Side-chain substitutions in a minibinder against tRNA pseudouridine synthase A 1

The target was bacterial tRNA pseudouridine synthase A 1: MRNICLLIAFDGTDYSGWQKQHHANTIQGEIEARLKRLSVKEISLHGAGRTDAGVHADGMTAHFHTDTRLTCNDFQRALNRMLPGAIRILQVREMADDFHARFAATGKEYHYRLFTGGVIPPQKRLYMLHQEKPIDQEAMQKCLQIIIGTHDFSSFENTGSRDKTRTGGKGAVRTILEARYEQFEEDSWHFVFIGDGFLRNMVRNIVGSILEVGRGKESVEWFEQALKEKDRNAAGPTAPAHGLKLFQVFY

The starting design was an 86-residue minibinder: EPPMSWEEFRRLSIDEQRRELREQIKRLPNKNASRFLMNLLDRISDDRREPREGESEEERERRFANLLRLLFRLLLRRHEEEEARR

Folding the sequences together gives this model.
């Protein structure tokens, strides 16, 4: 039994997230259907994590086991020929038998993209949040500094996101090692978050709160207190899904 | 002097990894980045000693090891960025 790892990019616009769901069009489901055609067997694809509906990825990692004799290059070509244009296999590797895309991951990198010009180009509208009005960048940088380190991020987790009945879980405590906001091209900015793991909706909730501060609706002190409250209702709204992408998974 | 490669780093024991990270962080030319990463290393070392709800000792040690690895990957990225500015 071979252990095959896929590096996957996807446009999440028309998908109900990564994780296969009953009666929903998902990234995992599309890939599993094509793997079944190649192997003539049901194949379980295990991703490094879940992405919300409408969220994109430049570098999702997933693995599966198979007896199929295709080379890694053959897997890549065959899958890309069959998959919708929104999903691309960027790389295929054979891994050690004990590799697991979720459990071997040491962390993830997310980007949340803003377009700050007056008129958003149509080609960017599905991948960037349009933020026309000026933002207080200094205030946002202070918020980003506050979340670096290890914290209980309950205020930025949507209720019922974790399976609280499982033993050995991490609760809502996570470590963010990098949180920054920077320009990456004209009128185009992104937040970058790197951490050991993220709660459901966590990045979008953090961004939503930081944007409330950047827009002048709330203060840096409000943001700091919201984190300490450990209560989702203390924090700001969830930022739109389309600005978020999973950039890479670290191993 | 180039930093240790990822492959070399991952073969070190946990204690060696922590020591190597500390030495490499001190060598960063950008002293703001060096202070930032040193503070992170101190925080994850403190976090190692704090049990989380439902976490076994083995899971806690794995979490610490994963954080050291992630921090080293960030160190390598910053080193590459510093070299690119030269």

The site was a patch of strands and adjoining loops on the target. It combined hydrophobic side chains (Ile148, Val173, Leu177, Ile194, Phe250) with glycines, threonines and charged residues (Glu109, Glu178, Arg180, Asp196). The binder faced it with its third and fourth helices and the loop between them.

All structures and binding outcomes here were predicted by computer, and none was measured. Each candidate carried one substitution and was compared with the template, meaning the best design up to that point.

Changing binder leucine 70 to phenylalanine gave a large predicted loss. Leu70, on the fourth helix, had sat against the target's Gly107, Leu177, Ile194, Gly195 and Phe250. The candidate could not be placed reliably on the target. Glycines let a side chain come close to the backbone, and a rigid aromatic ring was probably too bulky for that space.

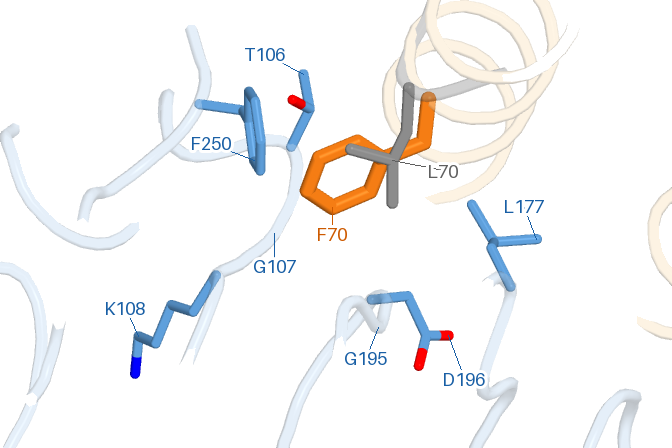
Leucine 70 to phenylalanine near target Gly107, Leu177 and Phe250, with the old side chain gray, the new one orange and target residues blue. The close-ups each come from a single predicted structure, whose polar contacts are dashed; the text goes by what most predictions agree on, which may be fewer bonds.

Glycine 54 to methionine left the prediction essentially unchanged. In the binder's loop, Gly54 had made a backbone-to-backbone hydrogen bond with target Gly168, whereas methionine only grazed that residue. The bond appeared dispensable, and the starting design remained the template.

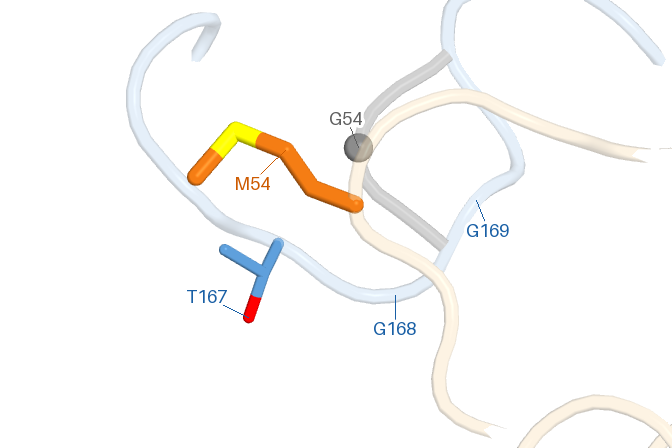
Glycine 54 to methionine beside target Thr167, Gly168 and Gly169.

With leucine 70 to lysine, the candidate ranked far lower. Again, no dependable binding pose emerged. Lysine would have brought a charge into the largely nonpolar spot that leucine had filled, which is usually costly. Together with the phenylalanine result, this suggested that both shape and hydrophobicity mattered here.

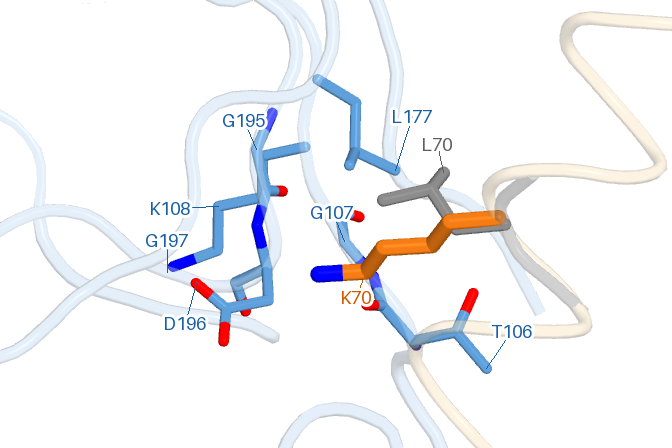
Leucine 70 to lysine, overlaid on the template's pose, near target Gly107, Leu177 and Asp196.

Phenylalanine 36 to glutamate came out ahead in the prediction and became the template. Phe36, on the third helix, had rested on target Ile148, while the glutamate made no lasting contact. Elsewhere, binder Arg78 gained a salt bridge to target Glu178. Giving up the ring may have let the helices settle differently, though the contacts did not establish the cause.

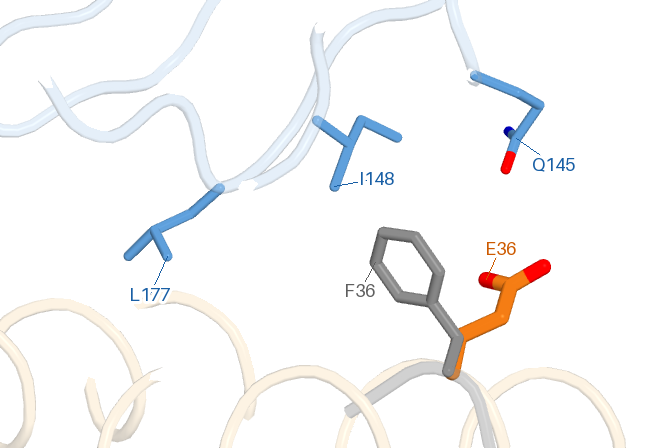
Phenylalanine 36 to glutamate near target Gln145, Ile148 and Leu177.

Arginine 43 to glutamate brought a further predicted gain and was carried forward. On the third helix, Arg43 had hydrogen-bonded to the backbone of target Ile148. Glu43 instead lay against Gly149 and hydrogen-bonded to the backbone of Thr150. The shorter side chain may have fitted this stretch of the target more comfortably.

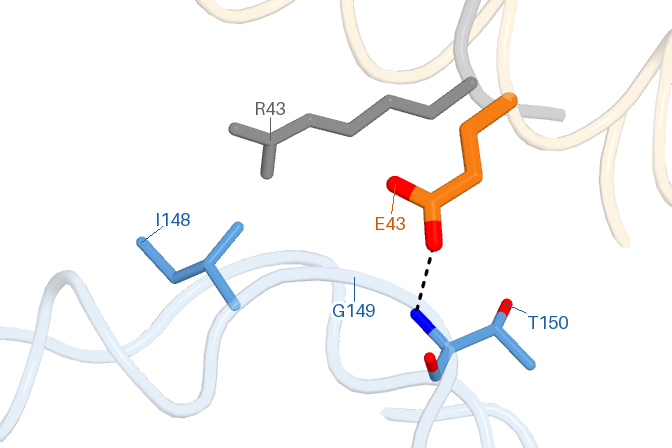
Arginine 43 to glutamate beside target Ile148, Gly149 and Thr150.

The predicted effect of arginine 77 to tyrosine was negative. Arg77, on the fourth helix, had formed a salt bridge with target Glu109, although it also lay near the like-charged Arg180. Tyrosine found no stable partner, and binder Leu71 picked up a contact with target Leu177. The lost attraction apparently outweighed any relief from repulsion.

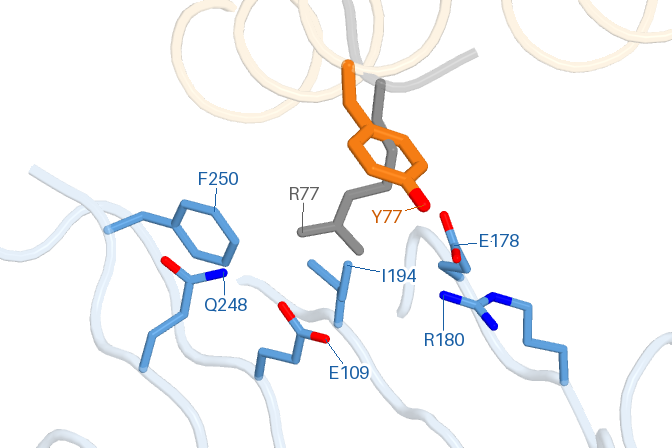
Arginine 77 to tyrosine near target Glu109, Glu178 and Arg180.

Arginine 52 to tyrosine ranked lower than the template. In the binder's loop, Arg52 had leaned on target Val173, and tyrosine kept that contact while adding Lys170. However, the salt bridge from binder Arg78 to target Glu178 disappeared. The ring may have shifted the binder enough to disturb another part of the interface.

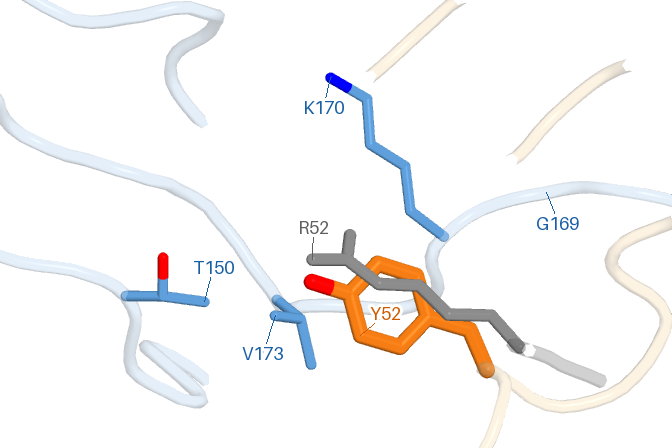
Arginine 52 to tyrosine beside target Lys170 and Val173.

A large predicted loss followed from leucine 40 to phenylalanine. Leu40, on the third helix, had touched target Leu177, and the ring reached both Leu177 and Gly149. Binder Leu71 also met Leu177, but Leu70 lost touch with target Ile194. The extra bulk plausibly pushed the neighboring hydrophobic side chains out of their fit.

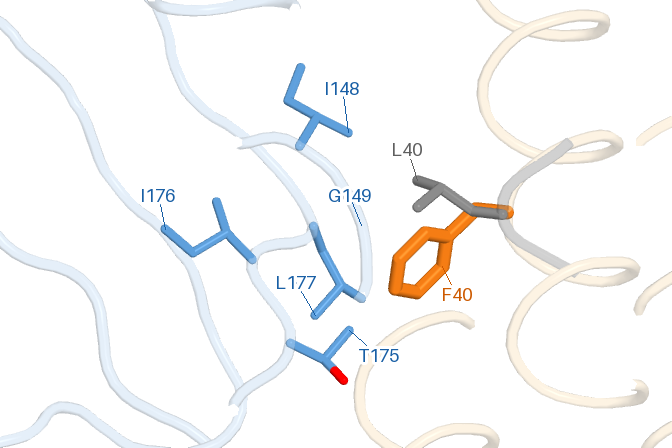
Leucine 40 to phenylalanine near target Ile148, Gly149 and Leu177.

Leucine 67 to phenylalanine came out behind in the prediction. At this fourth-helix position, both side chains lay against target Thr175 and Asp196, but binder Leu70 now lost its contact with target Gly195. A larger nonpolar group offered those polar neighbors no hydrogen bond and may have nudged Leu70 aside.

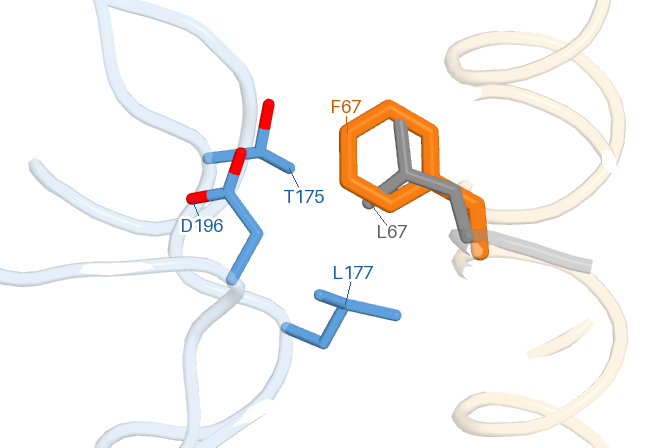
Leucine 67 to phenylalanine near target Thr175, Leu177 and Asp196.

For isoleucine 44 to serine, the predicted effect was strongly negative. Neither residue had a lasting contact with the target, yet the interface rearranged. Binder Leu40 moved from target Leu177 to Thr175, and binder Glu43 lost its hold on Gly149 and Thr150. The binder's Glu36 met target Ile148, and its Arg52 approached the like-charged Lys170. Ile44 probably supported the third helix from within the binder, which a small polar serine would do poorly.

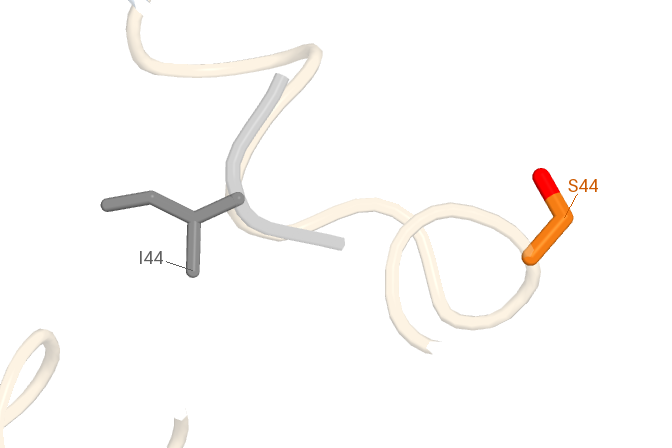
Isoleucine 44 to serine, with the template overlaid on the new pose and no target residue near enough to show.

Glutamate 43 to glutamine ranked level with the template and was not kept. Glutamine only brushed target Ile148, Gly149 and Thr150, without the hydrogen bond to the Thr150 backbone, while binder Leu71 gained contact with target Leu177. Neither the negative charge nor that bond seemed essential, so the earlier gain may have come mainly from removing arginine.

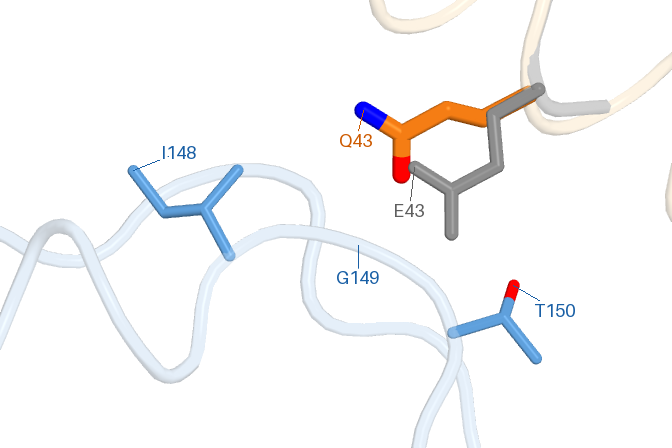
Glutamate 43 to glutamine beside target Ile148, Gly149 and Thr150.

Leucine 67 to histidine produced a predicted gain, and this candidate became the template. Histidine kept the contacts with target Thr175 and Asp196 and added a hydrogen bond to Asp196. Along the same helix, Leu71 reached target Leu177 and Leu74 reached Glu178. Since phenylalanine had ranked lower here, the benefit probably came from a smaller, polar ring that could pair with the aspartate.

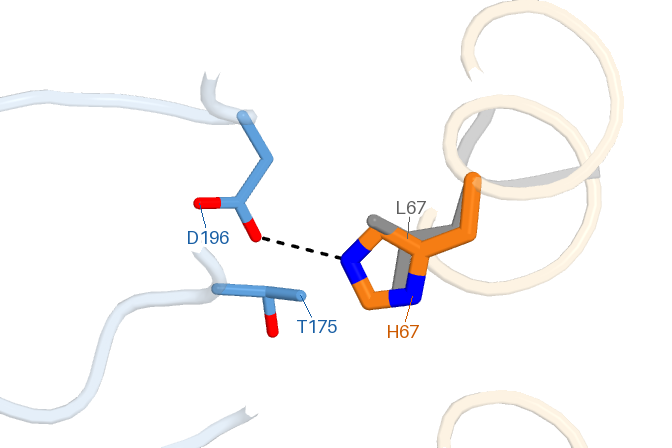
Leucine 67 to histidine beside target Thr175 and Asp196.

Aspartate 47 to leucine gave a predicted loss. Asp47, on the third helix, had only skimmed target Thr150 and Thr175. Leucine settled against Thr150, and binder Glu43 gained a hydrogen bond to that residue. But binder Arg52 lost both its packing and its backbone hydrogen bond with target Val173. The aspartate may have helped hold the loop arginine in position.

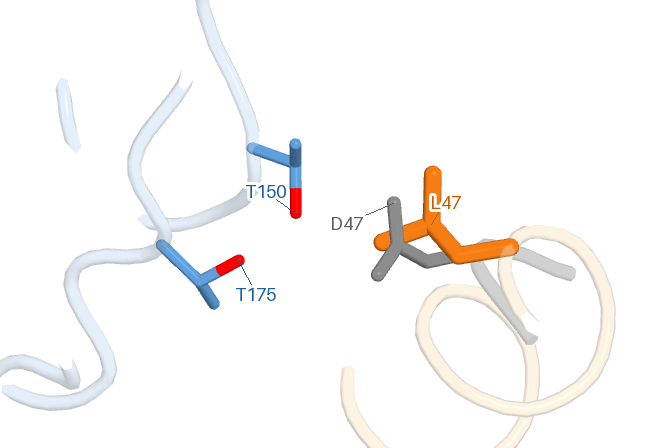
Aspartate 47 to leucine near target Thr150 and Thr175.

Arginine 77 to tyrosine, tried on the newer template, again ranked lower. By then Arg77 formed salt bridges with both Glu109 and Glu178 of the target, still close to Arg180. Tyrosine made a hydrogen bond to target Gln248, which seemed a poor exchange for the charge pairing.

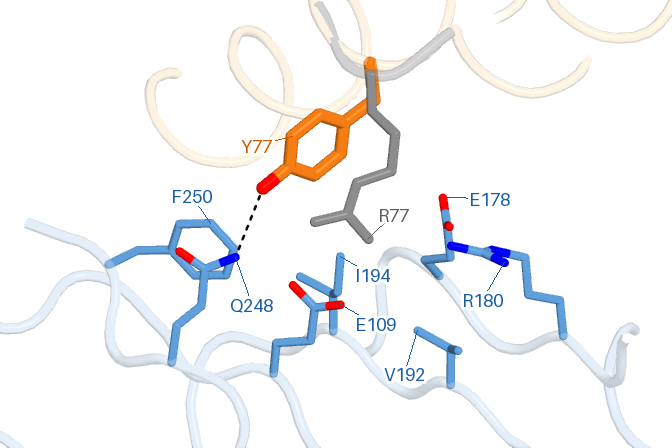
Arginine 77 to tyrosine near target Glu109, Glu178, Arg180 and Gln248.

Isoleucine 14 to proline had a neutral predicted effect and was not adopted. The position lay on the binder's second helix, and neither residue held a contact with the target. Binder Arg69 gained a hydrogen bond to the backbone of target Tyr251, with no evident benefit.

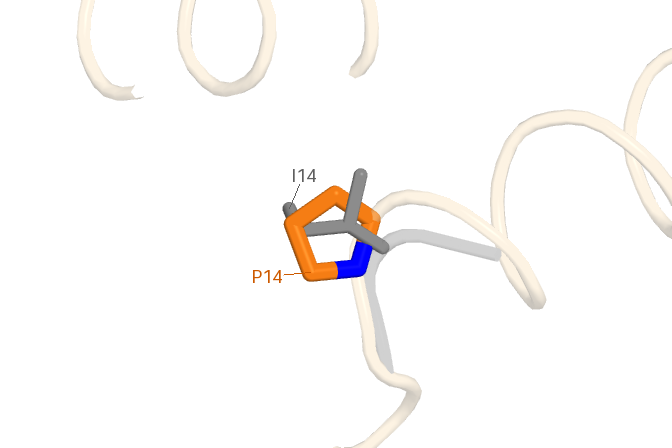
Isoleucine 14 to proline, with no target residue near enough to show.

The best design combined phenylalanine 36 to glutamate, arginine 43 to glutamate and leucine 67 to histidine. It ranked far higher than the starting design in the prediction, and its interface was modelled with confidence.

Its sequence was: EPPMSWEEFRRLSIDEQRRELREQIKRLPNKNASRELMNLLDEISDDRREPREGESEEERERRFANHLRLLFRLLLRRHEEEEARR

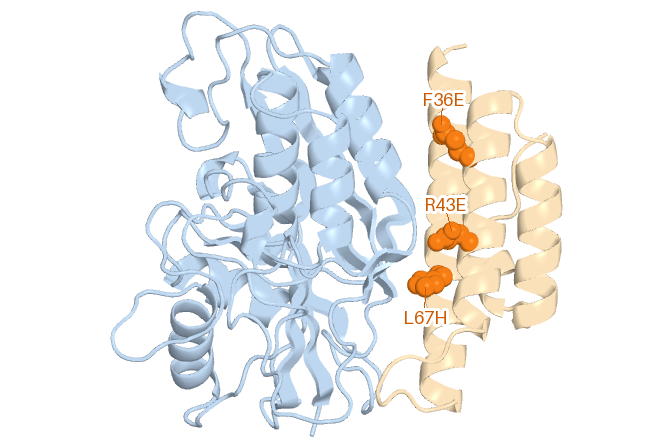
The final complex, with the target pale blue, the binder pale orange and the side chains that differ from the start as orange spheres.

Overall, the predictions favored a compact hydrophobic center around target Leu177, supplied by binder leucines 40, 70, 71 and 74, with Leu70 also reaching target Gly107 and Phe250. Leucine was strongly preferred to phenylalanine at 40 and 70, and to lysine at 70. Positions 71 and 74 were not varied.

Around that center, the predictions favored polar side chains suited to their neighbors. These were histidine at 67 to hydrogen-bond with target Asp196, arginine at 77 for Glu109 and Glu178, and glutamate or glutamine at 43 beside Gly149 and Thr150. Binder Arg78 also paired with Glu178, and Arg52 held the loop against target Val173. Glutamate was preferred to phenylalanine at 36, and Ile44 and Asp47 were worth keeping despite little or no direct contact.

The substitutions to avoid, by these predictions, were phenylalanine or tyrosine in place of the interface leucines and arginines tested, a charge at 70, and changes that unsettled the support for the third helix or the loop.